Target, a DUF4314 domain-containing protein from Streptococcus: MNYKIKNEIKKKYPIGSIIKLIKMDDPYAPPIGTIGKIVDIDDIGSLLIRWENGSSLRVTAYDDKIEIVKSF

Starting antibody Fv: VH: QVQLVQSGAEVKKPGASVKVSCKAFGYDITNFNMHWVRQAPGQGLEWVGWIQFQGGETNYAQKFQGRVTMTRDTSISTAYMELSRLRSDDTAVYYCARLILYIDDPESNTYWGQGTMVTVSS VL: DIQMTQSPSSVSASVGDRVTIACRASQSITDDLNWYQQRPGKAPQLLIYAASSLQSGVPSRFSGSGSGTDFTLTINSLQPEDFATYYCQQHDSDPLTFGGGTKLEIK

Backbone model:
Amino acid sequence: MNYKIKNEIKKKYPIGSIIKLIKMDDPYAPPIGTIGKIVDIDDIGSLLIRWENGSSLRVTAYDDKIEIVKSF
Amino acid sequence: QVQLVQSGAEVKKPGASVKVSCKAFGYDITNFNMHWVRQAPGQGLEWVGWIQFQGGETNYAQKFQGRVTMTRDTSISTAYMELSRLRSDDTAVYYCARLILYIDDPESNTYWGQGTMVTVSS
Amino acid sequence: DIQMTQSPSSVSASVGDRVTIACRASQSITDDLNWYQQRPGKAPQLLIYAASSLQSGVPSRFSGSGSGTDFTLTINSLQPEDFATYYCQQHDSDPLTFGGGTKLEIK
Repeated sequence: MNYKIKNEIKKKYPIGSIIKLIKMDDPYAPPIGTIGKIVDIDDIGSLLIRWENGSSLRVTAYDDKIEIVKSF
Repeated sequence: QVQLVQSGAEVKKPGASVKVSCKAFGYDITNFNMHWVRQAPGQGLEWVGWIQFQGGETNYAQKFQGRVTMTRDTSISTAYMELSRLRSDDTAVYYCARLILYIDDPESNTYWGQGTMVTVSS
Repeated sequence: DIQMTQSPSSVSASVGDRVTIACRASQSITDDLNWYQQRPGKAPQLLIYAASSLQSGVPSRFSGSGSGTDFTLTINSLQPEDFATYYCQQHDSDPLTFGGGTKLEIK
């Protein structure tokens, strides 16, 4: 189950993609517009992001919104 | 028109502290860390650490742990680096920089302050 | 910490020459590598990002290649304004680390 969901997320949000934050309802969220790189996906489908502003918050594909600005 | 403007040169004695300021213009400071990089005369570039404008979190190179303190004042778009217990090998130009990791448009560039010379001599 | 080893430490070359500068990471950094040019008395300026991408406004005689651990900066048809020191820098992980620099001297 986790394997199939993780693969679906990897297809939509390939590791290595550069993203921009569009929406995250968290009091510690990076500002909207912050840039980062997808570096991994955890076992519950959250995206690990290396954020330009140093945030450690992960992106959940269900609740949060990001825009891919460069996919290589 | 991104610009980083640093405070002026400092001359200090060993054992003193120095606090360098860096004022940012022309971009949303909360989307980026402010990095500090130093360069001793005739030497290469050495990363000191970064400060997050939004939350004030910091990450320091191990070499400076315990001697460096980075702070910021978001209301005036200014970052600060304080280095304590100065010694002669701290003599260097100290740069603030917006080091862009992931470029997505022309506005995503690296920008460096003009540098602040800190001289530590008896 | 990721160590960046840069070679040579200096090179003398003539206008029109092709110069190659190497940079090696102690572990894979994928393509998270930048190249900077620093002229005497000035702050560094970005030349190459993502190992091989040319920054806007940088002359096309500059190029970068490599991924993983081995990277190269090449200057084709060296010009007098290329007299400077060049640094590689990884941003795969903190601490950010720089190569030791390559001083390019024009004969």

Binder residues carry the prefix H: (heavy chain) or L: (light chain), and target residues have none. Numbering is sequential along each chain and follows no antibody scheme. All structures and effects on binding described here were computed, and none was measured in a laboratory.

The site centred on the target segment from Arg50 to Gly54, where a strand runs into a loop. Beside it lay a strand surface bearing the nonpolar Ile18 and Ile35. In the starting design, the heavy chain formed hydrogen bonds with Glu52 and Asn53, and H:Tyr102 lay across the strands. The light chain supplied salt bridges to Lys37 and Arg50. Each variant was built on, and compared with, the best design so far, termed the reference.

## Variant 1: L:Tyr49

Alanine was introduced in place of L:Tyr49, a framework residue with no consistent target contact. Predicted affinity was essentially unchanged, and the reference was kept. Alanine made no steady contact either, suggesting that the aromatic ring had contributed little.

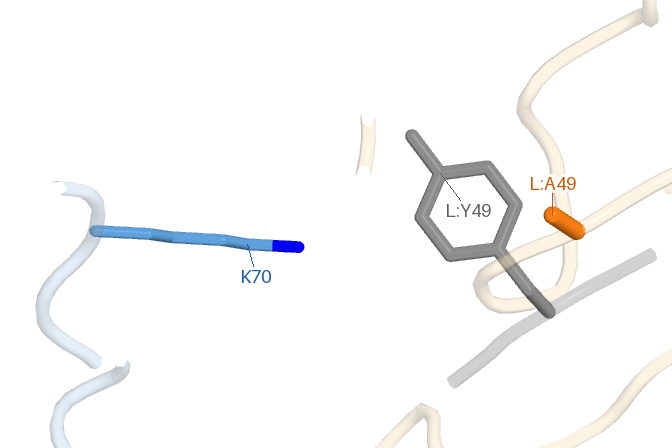
Alanine (orange) in place of L:Tyr49 (gray), with target Lys70 (blue). Here and below, any dashes link polar atoms that lie close in one sampled model; the description keeps to bonds found in a majority of the models.

## Variant 2: H:Asn33

This variant carried histidine in place of H:Asn33, which shared a main-chain hydrogen bond with Glu52 and rested against Asn53. It ranked lower. No reliable pose was obtained, so poor accommodation of the rigid ring beside the target loop was only a possible explanation.

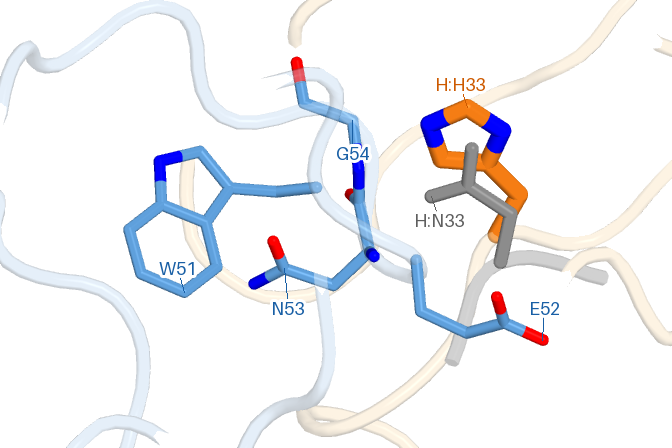
Histidine in place of H:Asn33, with target Trp51, Glu52, Asn53 and Gly54.

## Variant 3: H:Phe32

Tyrosine was tested in place of H:Phe32, a CDR-H1 residue lying against Glu52. The variant ranked level with the reference and was not retained. Tyrosine kept the same contact, and its hydroxyl apparently added nothing useful.

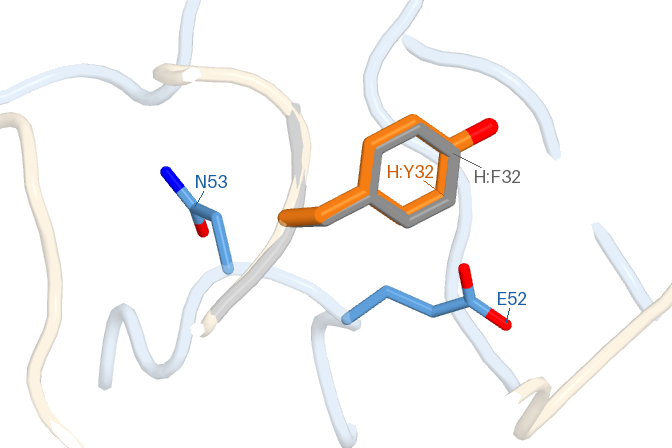
Tyrosine in place of H:Phe32, with target Glu52 and Asn53.

## Variant 4: L:Leu96

In CDR-L3, valine stood in place of L:Leu96, which only grazed Arg50. Predicted affinity held steady, leaving the reference as it was. Valine was similarly peripheral. Elsewhere, H:Gln52 gained contact with Gly54 and H:Tyr102 lost its backbone hydrogen bond to Glu52, with no evident net effect.

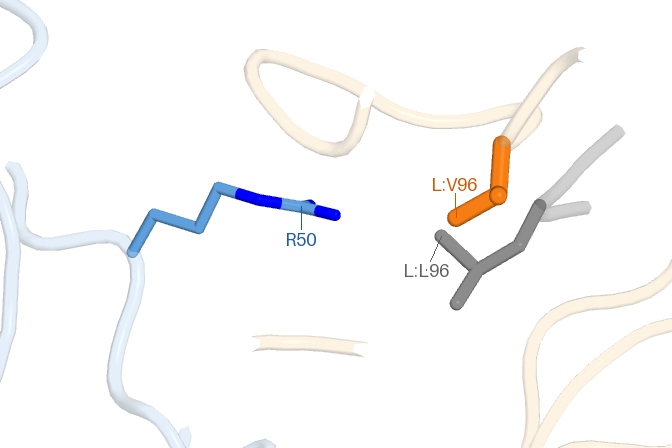
Valine in place of L:Leu96, with target Arg50.

## Variant 5: H:Ile103

The mutation was aspartate in place of H:Ile103, a CDR-H3 residue without a persistent target contact. Predicted affinity decreased. The complex could not be placed with confidence, so contacts did not explain the loss. An added negative charge may have been unfavorable in a loop that engaged the acidic Glu52.

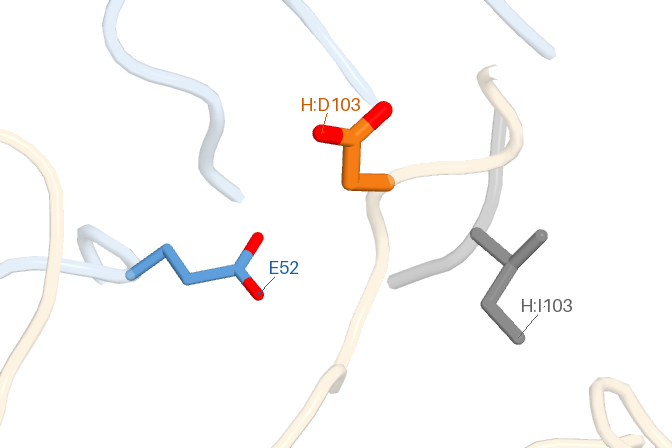
Aspartate in place of H:Ile103, with target Glu52.

## Variant 6: H:Asn33

Leucine was put in place of H:Asn33, the CDR-H1 neighbour of Glu52 and Asn53. The ranking hardly moved, and asparagine was kept. Leucine lay against Asn53 and Gly54, but the main-chain bond to Glu52 was absent, as was the bond from H:Thr30 to Asn53. Added packing may have offset the lost hydrogen bonds.

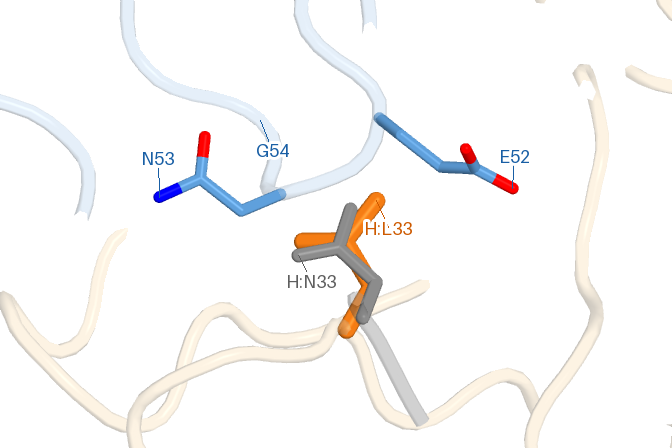
Leucine in place of H:Asn33, with target Glu52, Asn53 and Gly54.

## Variant 7: H:Ile103

Glutamine was examined in place of H:Ile103, which had no stable partner on the target. The variant ranked lower, and its binding pose was uncertain. Because glutamine is neutral, loss of hydrophobic character or β-branching fitted this and the aspartate result better than charge alone.

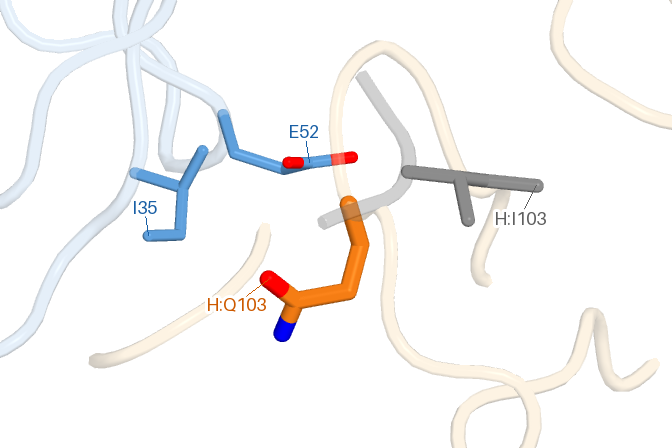
Glutamine in place of H:Ile103, with target Ile35 and Glu52.

## Variant 8: H:Asn33

This variant had serine in place of H:Asn33, which bonded to the Glu52 backbone and touched Asn53. No appreciable change in predicted affinity followed, and the reference stood. Serine preserved both interactions. The position thus seemed to accept small or flexible side chains more readily than the histidine ring.

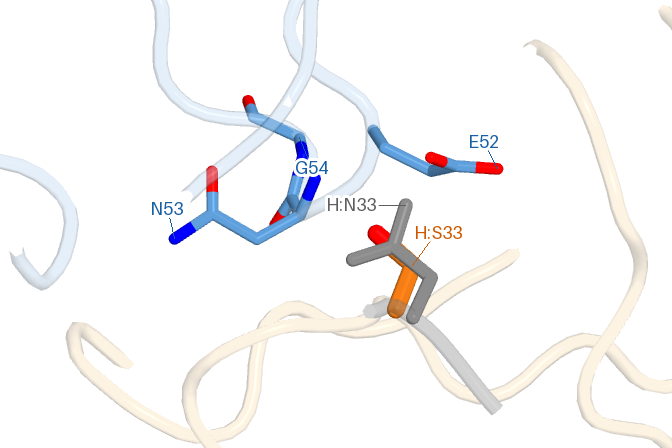
Serine in place of H:Asn33, with target Glu52, Asn53 and Gly54.

## Variant 9: H:Ile103

Valine was introduced in place of H:Ile103, a residue not steadily engaged with the target. It ranked alongside the reference and was not carried forward. Valine brushed Ile18, Ile35 and Val69. Its tolerance supported a preference for a branched, nonpolar residue, perhaps to maintain the shape of CDR-H3.

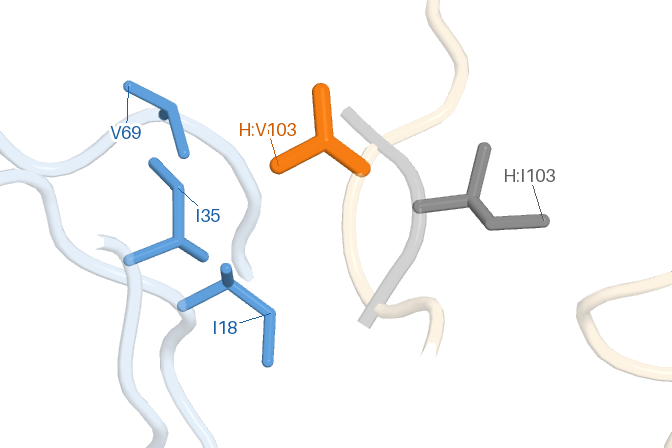
Valine in place of H:Ile103, with target Ile18, Ile35 and Val69.

## Variant 10: L:Tyr49

The framework received methionine in place of L:Tyr49, which lacked a lasting target contact. Predicted affinity stayed about the same, and the reference was unchanged. Methionine, like alanine, formed no steady contact, consistent with a position outside the working interface.

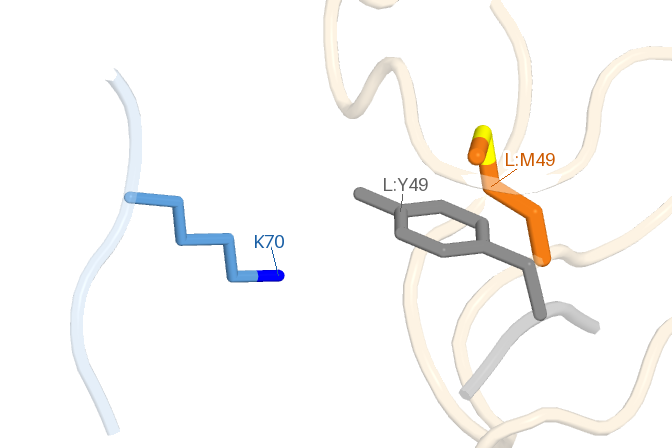
Methionine in place of L:Tyr49, with target Lys70.

## Variant 11: H:Asn31

Leucine was tested in place of H:Asn31, a CDR-H1 residue hydrogen-bonded to Thr34. Predicted affinity increased, and this variant became the reference. Leucine settled against Pro31, Gly33 and Thr34. The proline ring and threonine methyl group offer nonpolar surface, and covering it probably outweighed a hydrogen bond for which water could compete.

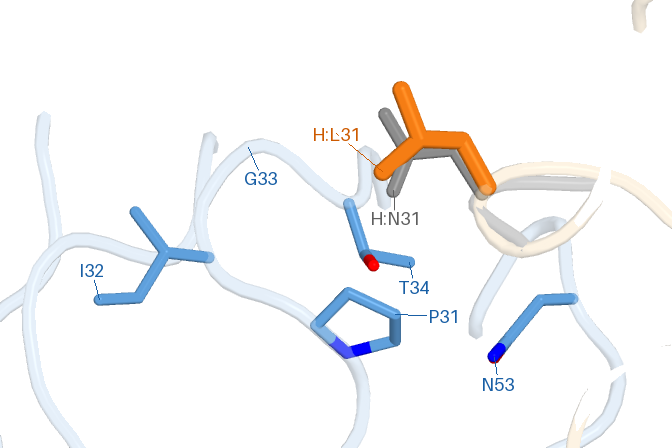
Leucine in place of H:Asn31, with target Pro31, Ile32, Gly33, Thr34 and Asn53.

## Variant 12: H:Ile100

In CDR-H3, serine stood in place of H:Ile100, which made only glancing contact with Glu52. The variant ranked about equal to the reference and was set aside. Serine touched Glu52 just as lightly, while H:Ile103 replaced H:Asp104 against Ile35. The side chain at this position appeared to matter little.

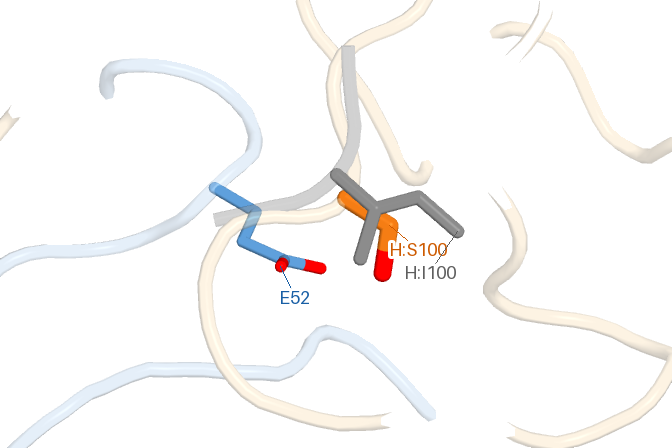
Serine in place of H:Ile100, with target Glu52.

## Variant 13: L:Asp32

The mutation was glutamate in place of L:Asp32, the CDR-L1 salt-bridge partner of Lys37. This variant ranked lower. Glutamate kept the bridge and packed against Lys37, L:Asp31 gained a salt bridge to Lys70 and contact with Phe72, and H:Ile103 met Ile35. However, H:Leu31 lost contact with Gly33, and H:Asp104 with Ile35. The longer side chain may have shifted the binder unfavorably, although these mixed changes gave no clear explanation.

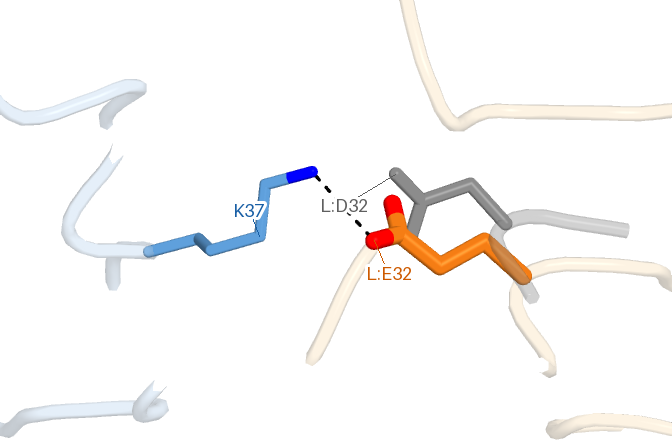
Glutamate in place of L:Asp32, with target Lys37.

## Variant 14: L:Asp94

Alanine was put in place of L:Asp94, which formed a salt bridge from CDR-L3 to Arg50. Predicted affinity decreased sharply, and no dependable pose emerged. Alanine cannot pair with arginine, so the result suggested that this bridge was a major anchor.

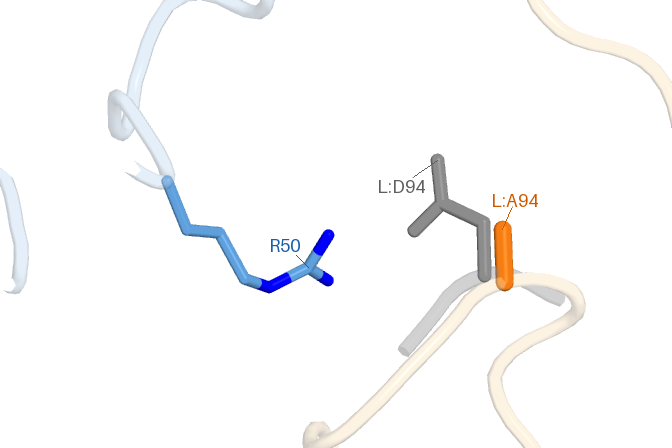
Alanine in place of L:Asp94, overlaid on the reference pose, with target Arg50.

## Variant 15: H:Leu101

This variant carried arginine in place of H:Leu101, a CDR-H3 residue that lay against Glu52 and bonded to it through the backbone. It ranked below the reference. Arginine kept both interactions but also pressed against Arg50, bringing positive charges together. H:Phe32 lost contact with Glu52, and L:His91 lost its backbone hydrogen bond to Arg50. Charge repulsion probably disturbed this part of the interface.

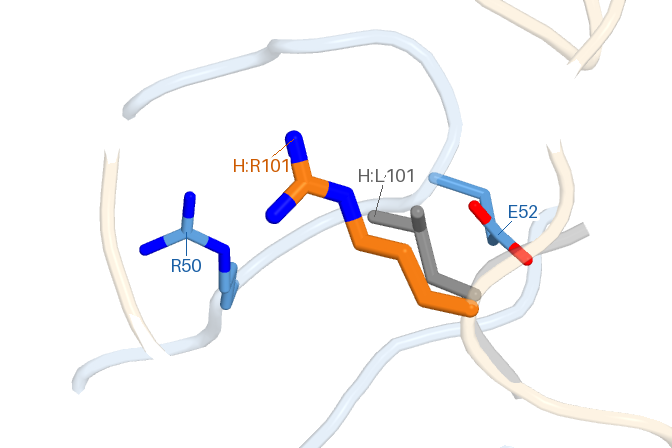
Arginine in place of H:Leu101, with target Arg50 and Glu52.

## Variant 16: H:Thr30

Leucine was examined in place of H:Thr30, a CDR-H1 residue whose backbone bonded to Asn53. The variant ranked higher and became the reference, now carrying H:Leu30 and H:Leu31. The backbone bond persisted and no new contact appeared, so the contacts did not account for the gain.

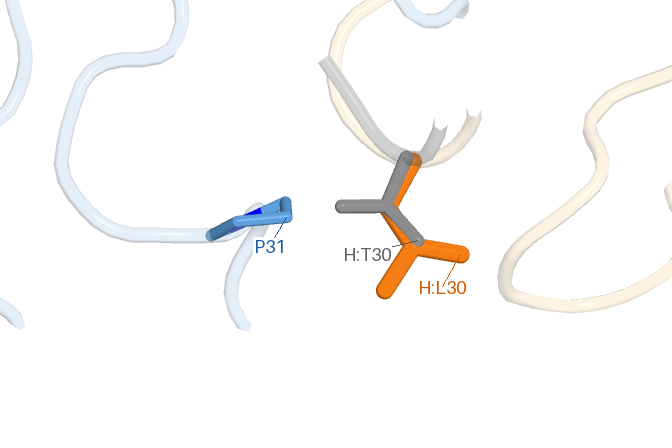
Leucine in place of H:Thr30, with target Pro31.

## Variant 17: H:Gln52

CDR-H2 received arginine in place of H:Gln52, which hydrogen-bonded to the backbone of Asn53. A large decrease in predicted affinity followed. Arginine retained that bond and added packing against Asn53, Gly54 and Ser55, so no lost contact explained the result. Confining a long, charged side chain against this loop may have cost more than the packing returned.

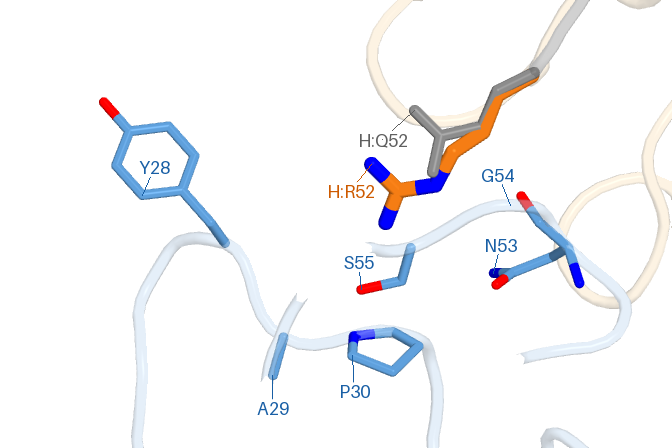
Arginine in place of H:Gln52, with target Tyr28 to Pro30 and Asn53 to Ser55.

## Variant 18: H:Asp104

Valine was introduced in place of H:Asp104, a CDR-H3 residue resting on Val69. Predicted affinity increased, and the mutation was retained. Valine packed against both Ile35 and Val69, and H:Leu101 gained contact with Arg50. A nonpolar side chain probably suited this hydrophobic patch better than a carboxylate, which is costly to remove from water.

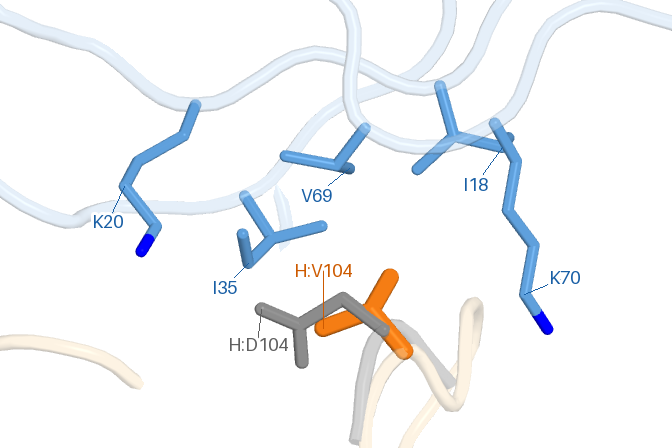
Valine in place of H:Asp104, with target Ile18, Lys20, Ile35, Val69 and Lys70.

## Final design and site preferences

The best design combined leucine in place of H:Thr30, leucine in place of H:Asn31 and valine in place of H:Asp104. It ranked far higher than the starting design, and its interface was predicted with confidence.

Final Fv: VH: QVQLVQSGAEVKKPGASVKVSCKAFGYDILLFNMHWVRQAPGQGLEWVGWIQFQGGETNYAQKFQGRVTMTRDTSISTAYMELSRLRSDDTAVYYCARLILYIVDPESNTYWGQGTMVTVSS VL: DIQMTQSPSSVSASVGDRVTIACRASQSITDDLNWYQQRPGKAPQLLIYAASSLQSGVPSRFSGSGSGTDFTLTINSLQPEDFATYYCQQHDSDPLTFGGGTKLEIK

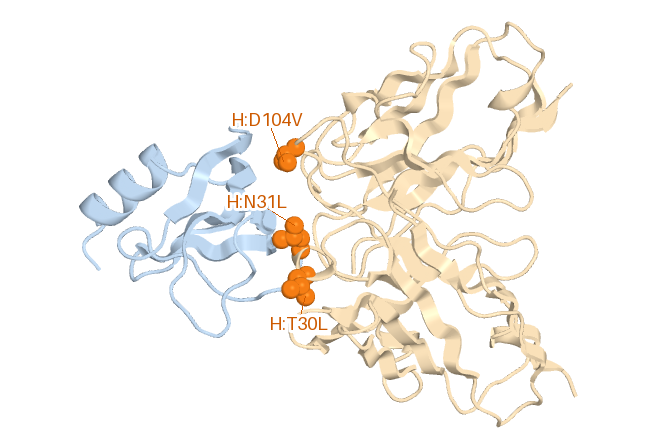
The final complex, with the target in pale blue, the binder in pale orange and the side chains that differ from the start as orange spheres.

The predictions favored a polar centre flanked by nonpolar packing. At the centre, Glu52 and Asn53 were held by the backbones of H:Leu30, H:Asn33, H:Leu101 and H:Tyr102 and by the side chains of H:Gln52 and H:Gln54. Aromatic packing came from H:Phe32, where tyrosine served equally, and from H:Trp50 and H:Tyr102, which were not varied. On the flanks, aliphatic residues were preferred to polar ones, with H:Leu31 against Pro31 and Thr34, and H:Val104 against Ile35 and Val69. H:Leu30 was also favored, for no evident structural reason. The target's basic residues were best met by aspartates: L:Asp94 for Arg50, and L:Asp32, in preference to the longer glutamate, for Lys37.

The changes most strongly disfavored were removal of the L:Asp94 carboxylate and arginine in place of H:Gln52. The predictions also argued against a positive charge beside Arg50 in place of H:Leu101, histidine in place of H:Asn33, and polar residues in place of H:Ile103. Additional contacts did not by themselves raise predicted affinity, which appeared to depend more on matching each side chain's size, charge and polarity to the surface it faced.